Scientist: This site on LptC presents exposed strands, where backbone groups need hydrogen-bond partners and aromatic side chains lie among charged ones. How does a 68-residue minibinder satisfy both kinds of chemistry?

The target is: MKSGRASPVSYSFGVCLSLFLATGCSPPSQPPSNHSAVPKPPDQEAWGWNTVVTRNGRKRAEVTAGHFRKFDRTLTALLDSGVTVSFYDGSGLNRVSVLTARQAEIHEDSGDMVVTGGVAVVATNGTRLETDTLRWNRETDMIKGNGRMTLRRPDGEETGEGFEASSDLKWWKMRQVSTRLGGVDSLR

The starting binder is: MVVLEVRDGRLSYFEEGDSPDVDVKPLEDGWEVILTSSSPVPYEVRSPDGEFSSALSRPTQRLVIRRR

Backbone model:
Amino acid sequence: MKSGRASPVSYSFGVCLSLFLATGCSPPSQPPSNHSAVPKPPDQEAWGWNTVVTRNGRKRAEVTAGHFRKFDRTLTALLDSGVTVSFYDGSGLNRVSVLTARQAEIHEDSGDMVVTGGVAVVATNGTRLETDTLRWNRETDMIKGNGRMTLRRPDGEETGEGFEASSDLKWWKMRQVSTRLGGVDSLR
Amino acid sequence: MVVLEVRDGRLSYFEEGDSPDVDVKPLEDGWEVILTSSSPVPYEVRSPDGEFSSALSRPTQRLVIRRR
């Protein structure tokens, strides 16, 4: 192994005191809805990107995307070109479900990841959830959606609008207003 | 592991244990960083406003890190 450089003082901080004084602030007035604003370039960018989300030294999730952009001022990362999230159990050793979507947005302050575009969650227990938009919070390990979703199991299928679930889909609640034949949707 | 750090408009890095090869090319507004390893090795990118950890799942990872 080779050290290219003596280690400087190691530090990490999330305190943002940077002022973007380069060009002046956007006015507080509302931008026009048809405005094609030139977005600021990302502070980091990667292609074929992956990361491991941990808690207490244990893997909680692995995230892969075809394209990654990070914006430090807002502590936001944008993922596109295909997103995969593998969720792990409390030991960090066993994958319990896989989420796929077209894109995602990570908010580092809240620990939320919002995924959109053909969202599917497939758990190892055989449960599958499908929806258009879903939010996962890494601190609570809860997934939530406000829109229409379908939850399929080998022995049944339920459709509703609004849900909360664990990332392994072993338990869930649905605030549903529609149902299919033979479902157990009265448990909401 | 390699840690890439942006501070005061400069990019530096340091290595611990098994580390990828690091190739840094300057850009007008930052750096292009190519990490290369035959095995999965971790890396981090740190800035004053935050950090991400990742690991190489393929022999190479290309990053663009922009100067603030």

Colleague: All structures and binding changes here are computed, not measured. Initially, the binder's Val64 and Arg66 pair backbones with target Glu45 and Asp43, while its Phe52 lies against target Trp49, Phe68, Lys70 and Glu108. Each step modifies the reference, the best design so far. Residues belong to the binder unless assigned to the target.

Scientist: Could G50D+A55G+R58S boost affinity?

Colleague: Yes, the predicted gain is large, and this becomes the reference. None of the new residues makes a firm contact. The binder shifts, however: Leu56 pairs backbones with target Asn50 and Ser53 hydrogen-bonds to target Gln44, while Phe52 loses some packing. The repositioning may explain the gain, but no single replacement can be credited.

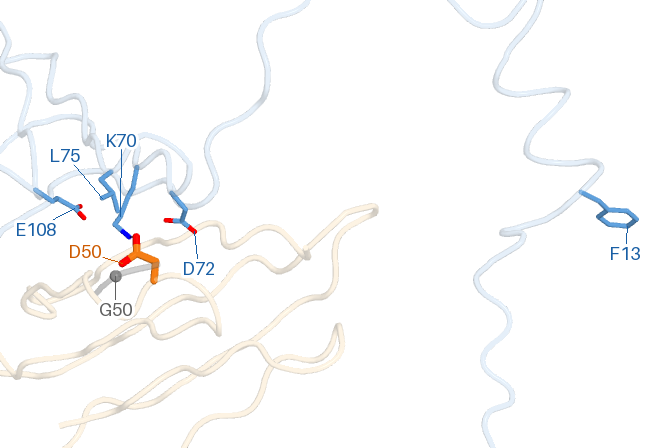
G50D near target Lys70, Asp72, Leu75 and Glu108, with the old side chain gray, the new orange and target residues blue. Throughout, dashed lines are the polar contacts of just the one model drawn; only those that persist from model to model count as bonds in the text.

Scientist: Does S47T+F52W+L56A weaken or strengthen the association?

Colleague: It greatly weakens it in the prediction, leaving no reliable pose. Leu56 had packed against target Asn50, and Phe52 had grazed target Lys70 and Glu108. Alanine offers less surface and tryptophan needs more room, so either could contribute.

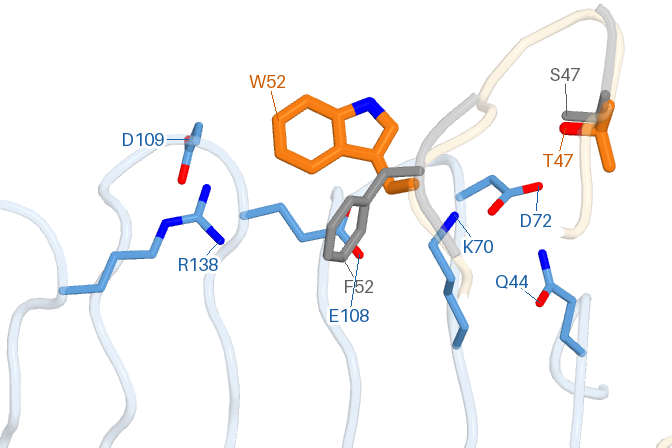
F52W and S47T overlaid on the earlier pose, near target Gln44, Lys70, Asp72 and Glu108.

Scientist: Following G9E+G55T+L63M, how does binding compare?

Colleague: It is predicted to be better, and all three carry forward. Where glycine only brushed the target, Thr55 hydrogen-bonds to the backbone of target Thr51 and packs against target Val52. Threonine's branched side chain suits a strand, which may help. Glu9 makes no lasting contact, and Met63 touches target Ala46 more lightly than leucine did. The binder also shifts, bringing Asp49 against target Asp72 and Arg73.

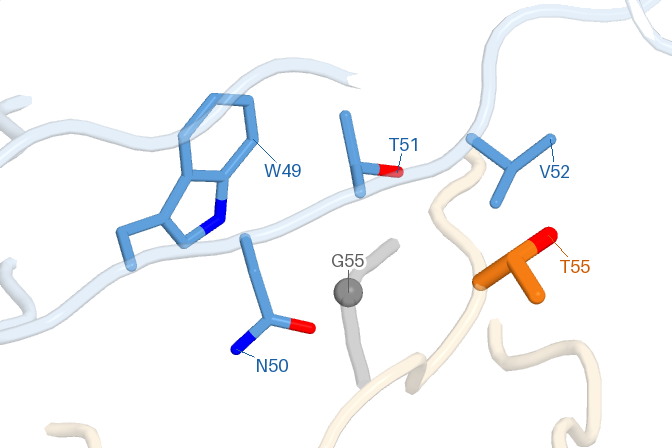
G55T beside target Trp49, Asn50, Thr51 and Val52.

Scientist: Does F52M+T55A bind more tightly or more loosely?

Colleague: Much more loosely, by prediction. Phe52 had packed against target Phe68, Lys70 and Glu108; of these, methionine keeps only Glu108, adding target Trp49. Ala55 pairs backbones with target Asn50 but gives up threonine's contacts. Losing both the ring and the branched side chain plausibly loosens the fit.

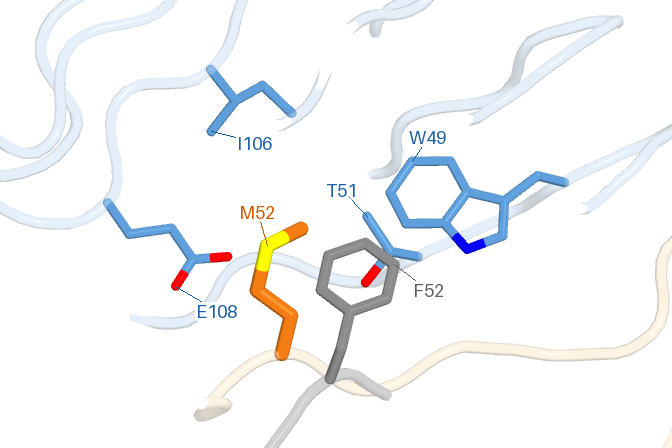
F52M near target Trp49, Thr51 and Glu108, with the old binder overlaid on the new pose.

Scientist: Does D50G+F52M+R68F leave binding intact?

Colleague: No, it is predicted to impair it severely. In the reference, Asp50 forms a salt bridge with target Lys70, and Arg68 does so with target Asp43 and Asp72. Glycine and phenylalanine cannot supply these. Phe68 packs against target Pro41 and Asp43, and Met52 retains some packing, but apparently neither compensates.

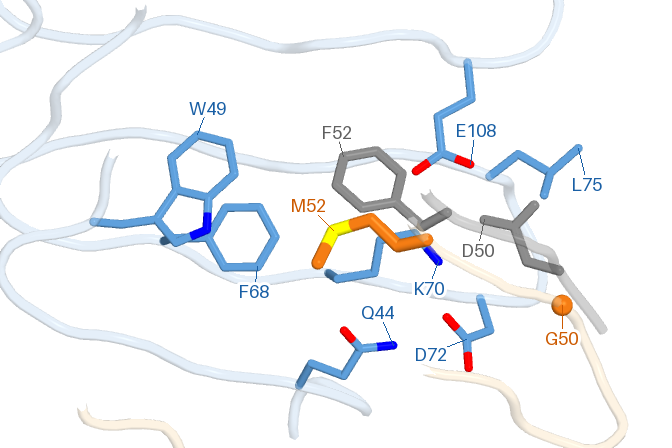
F52M and D50G among target Trp49, Phe68, Lys70, Asp72 and Glu108.

Scientist: What does V45K+F52M do to target engagement?

Colleague: Engagement is probably much weaker, and no dependable pose emerges. Val45 had rested against target Gln44. Lysine puts a long, charged chain in that compact spot while the ring at 52 also disappears, so the causes cannot be separated.

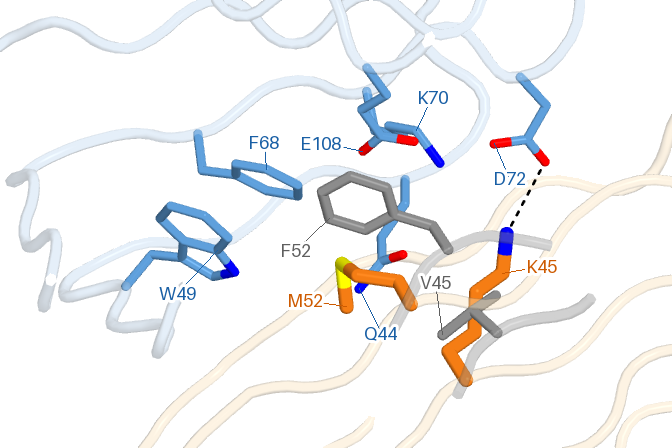
F52M and V45K near target Gln44, Trp49, Phe68 and Lys70.

Scientist: Could D50N+T55W+R66N raise affinity?

Colleague: No, it likely falls sharply, with no trustworthy pose. Arg66 had packed along target Pro41, Pro42 and Asp43 and formed a salt bridge with target Glu45. Asparagine lacks that reach and charge. Asn50 likewise cannot form a salt bridge, and tryptophan may crowd threonine's place.

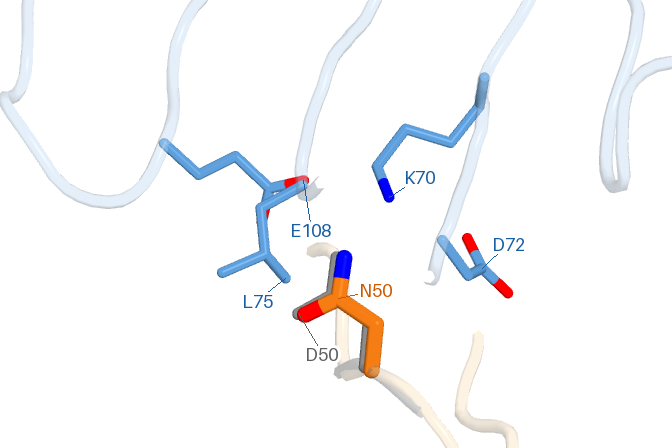
D50N overlaid on the earlier pose, near target Lys70, Asp72, Leu75 and Glu108.

Scientist: Does F52M+S54A strengthen or weaken the association?

Colleague: The prediction is plainly weaker. Met52 packs against target Trp49, Phe68 and Lys70 but misses target Glu108. Ala54 leans on target Trp49, which serine only skimmed. Meanwhile Thr55 leaves target Val52 and Asp49 stops packing against target Arg73, losses that may outweigh the new contacts.

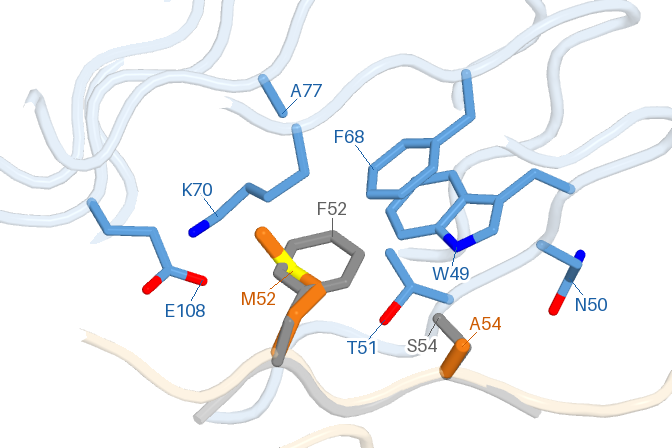
F52M and S54A near target Trp49, Thr51, Phe68 and Lys70, with the old binder overlaid on the new pose.

Scientist: After F52Q+R62H+R68E, how does the binder compare?

Colleague: It is expected to bind far worse, and its placement is uncertain. Glutamine puts a polar group where Phe52 met target Phe68, and histidine shortens the side chain lying on target Trp47. Glu68 reverses a charge that paired with target Asp43 and Asp72, perhaps turning attraction into repulsion.

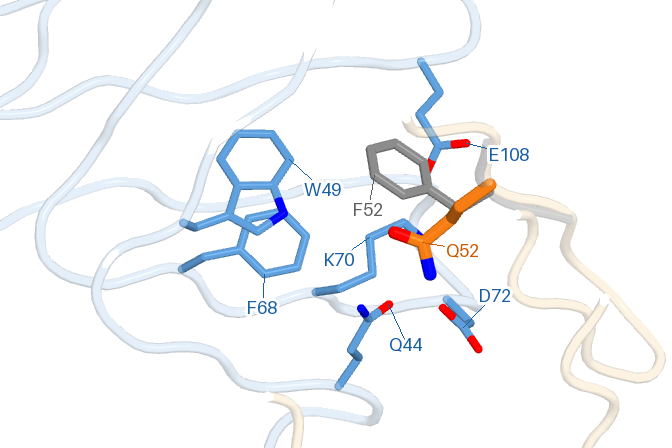
F52Q overlaid on the earlier pose, near target Trp49, Phe68, Lys70 and Glu108.

Scientist: Is S12Y+S53K tighter or looser than the reference?

Colleague: Plainly tighter in the prediction, so it becomes the new reference. Neither position holds a steady target contact before or after, so the contacts do not explain the improvement.

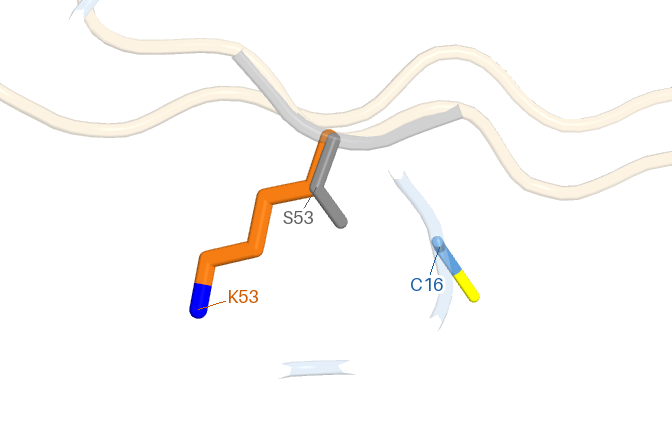
S53K shown with target Cys16.

Scientist: Does binding survive S54K+Q61K+V64A?

Colleague: No, the predicted loss is large, without a credible pose. Gln61 had hydrogen-bonded to target Asn50 and packed against target Trp49, while Val64 lay on target Trp47. Lysine cannot accept hydrogen bonds through its side chain, and alanine covers less of a ring. Lys54 also adds bulk where serine just reached the target.

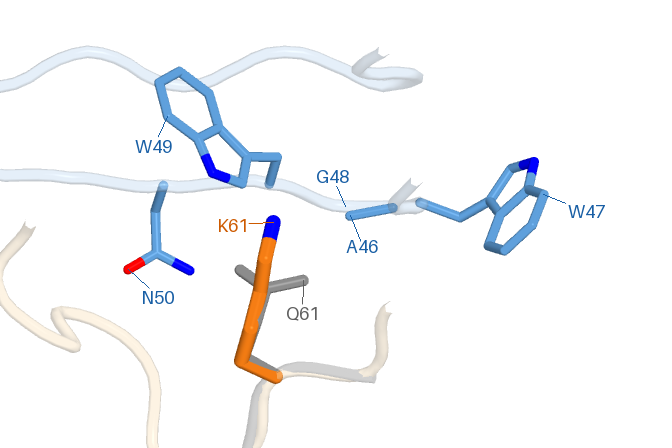
Q61K overlaid on the earlier pose, near target Trp47, Trp49 and Asn50.

Scientist: What consequence has S54A+L56I for engagement?

Colleague: Probably much weaker engagement. Ala54 packs more closely than serine against target Trp49 and Thr51, but Ile56 loses leucine's light touch on target Asn50. The binder shifts and Arg68 loses its salt bridge with target Asp43, suggesting that closer local packing can come at a distant cost.

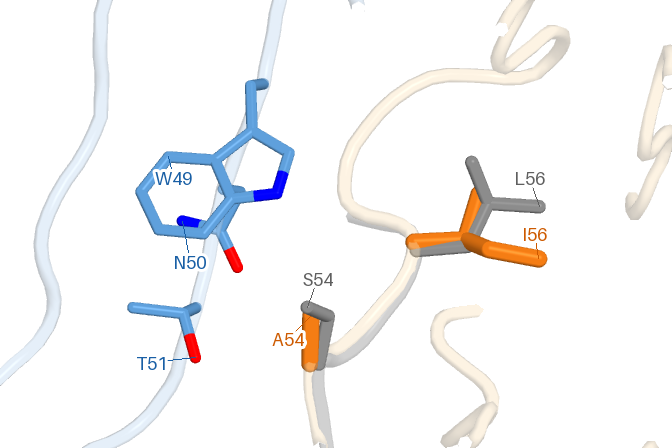
S54A and L56I near target Trp49, Asn50 and Thr51, with the old binder overlaid on the new pose.

Scientist: Could K25R+S47T+M63L improve affinity?

Colleague: No, a plain reduction is predicted. Position 25 has no steady contact either way. Thr47 keeps serine's hydrogen bond to target Asp72 and adds packing, while Leu63 loses methionine's faint contact with target Gln44. Arg68's salt bridge with target Asp72 disappears, which may be the cost.

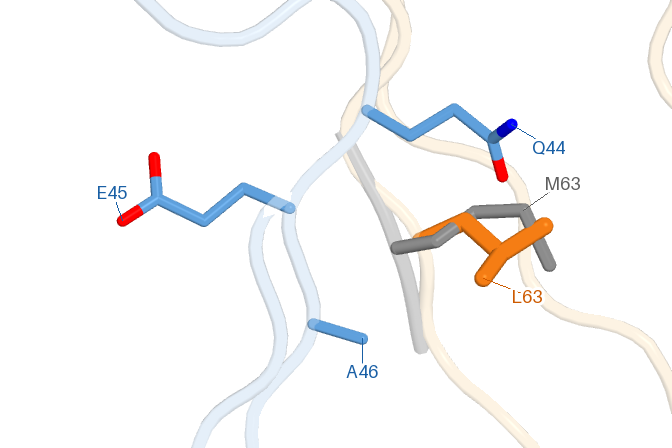
M63L beside target Gln44, Glu45 and Ala46.

Scientist: Does E15A+K25R+S54A weaken or strengthen the association?

Colleague: It weakens it greatly, according to the prediction. Positions 15 and 25 make no lasting target contact, and Ala54 grazes only target Thr51. The binder moves, and Tyr43 gains a hydrogen bond to target Trp49. These contacts hardly explain so large a drop.

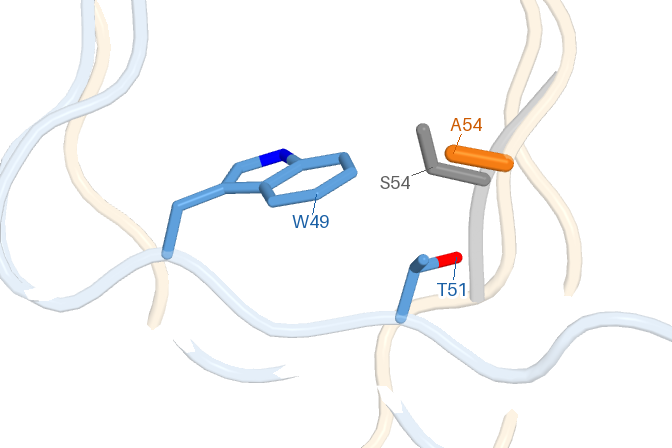
S54A beside target Trp49 and Thr51.

Scientist: Following D49L+F52H+R62N, where does binding stand?

Colleague: Far below the reference, as modelled. Leu49 trades aspartate's salt bridge with target Arg73 for packing against target Leu75. His52 no longer packs against target Trp49, Phe68 or Lys70, and Asn62 only brushes target Trp47, which arginine lay against. The shifted binder gains backbone hydrogen bonds, but these seem a poor substitute for the lost packing and charge pairing.

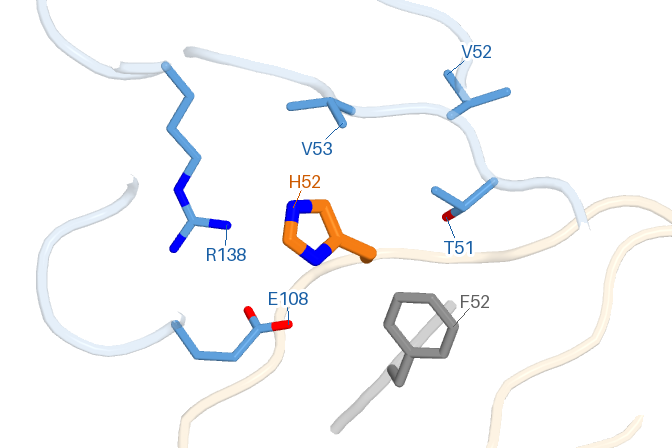
F52H near target Thr51, Val52 and Glu108, with the old binder overlaid on the new pose.

Scientist: Does S54A+M63L bind more tightly or more loosely?

Colleague: Far more loosely, in the prediction. Ala54 again packs against target Trp49, Leu63 slips away from target Gln44, and the binder shifts. Such small contact changes leave the size of the loss unexplained, though every variant containing Ala54 has fallen behind.

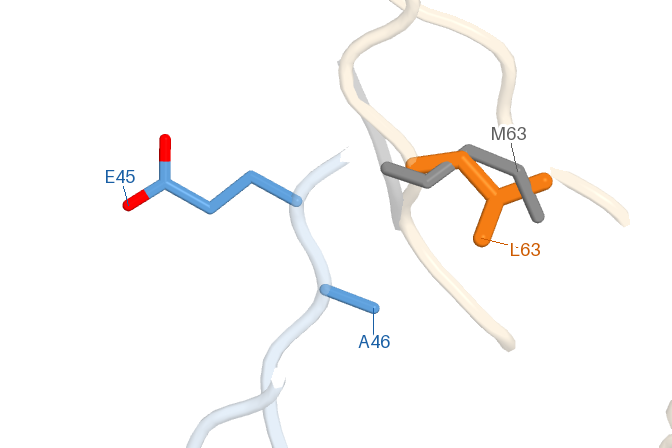
M63L near target Glu45 and Ala46, with the old binder overlaid on the new pose.

Scientist: Does V45I+L56V+S58W preserve binding?

Colleague: No, severe impairment is predicted, with no convincing pose. Ser58, in a loop, had hydrogen-bonded to the backbone and side chain of target Asn50, an arrangement bulky tryptophan probably cannot reproduce. The subtler replacements at Val45, against target Gln44, and Leu56, near target Asn50, may also contribute.

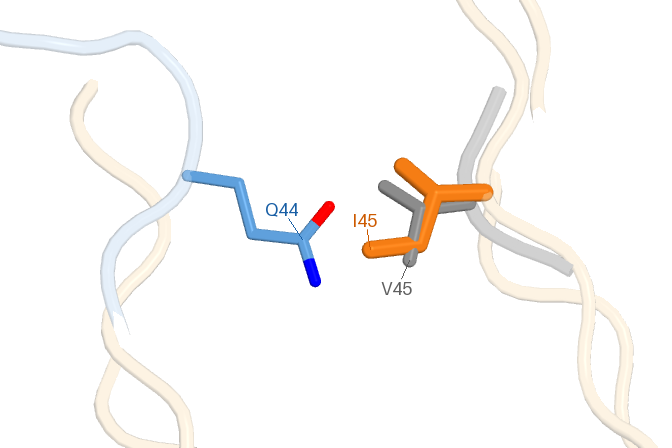
V45I overlaid on the earlier pose, beside target Gln44.

Scientist: Which design is best overall?

Colleague: The one carrying G9E+S12Y+G50D+S53K+A55T+R58S+L63M. It is predicted to bind far better than the start, with a confidently modelled interface.

Its sequence is: MVVLEVRDERLYYFEEGDSPDVDVKPLEDGWEVILTSSSPVPYEVRSPDDEFKSTLSSPTQRMVIRRR

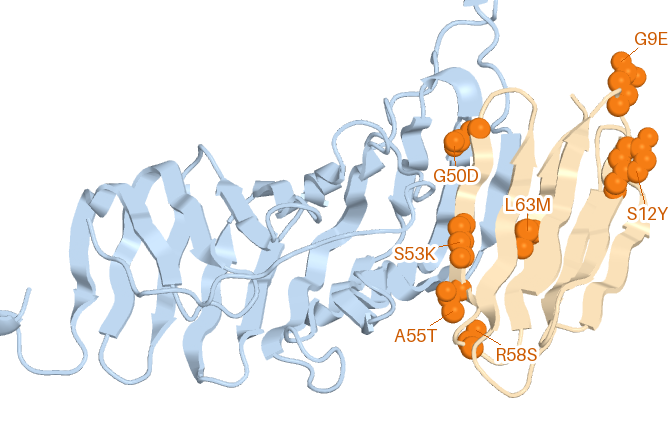
The final complex, with the target pale blue, the binder pale orange and side chains differing from the start as orange spheres.

Scientist: What does this target want from a binder?

Colleague: The predictions favor backbone pairing through Val64 and Arg66, with Val64 and Arg62 covering target Trp47 and Val45 against target Gln44. They favor phenylalanine at 52, among target Trp49, Phe68, Lys70 and Glu108, and threonine at 55, beside target Thr51 and Val52. Ser57, Ser58 and Gln61 supply neutral hydrogen-bonding groups around target Asn50.

Charges are best kept complementary: Asp49 with target Arg73, Asp50 with target Lys70, Arg66 with target Glu45, and Arg68 with target Asp43 and Asp72. The predictions discourage removing those charges, replacing Phe52, putting alanine at 54, or placing tryptophan at 55 or 58. Because the replacements come in groups, these preferences remain inferences about individual positions.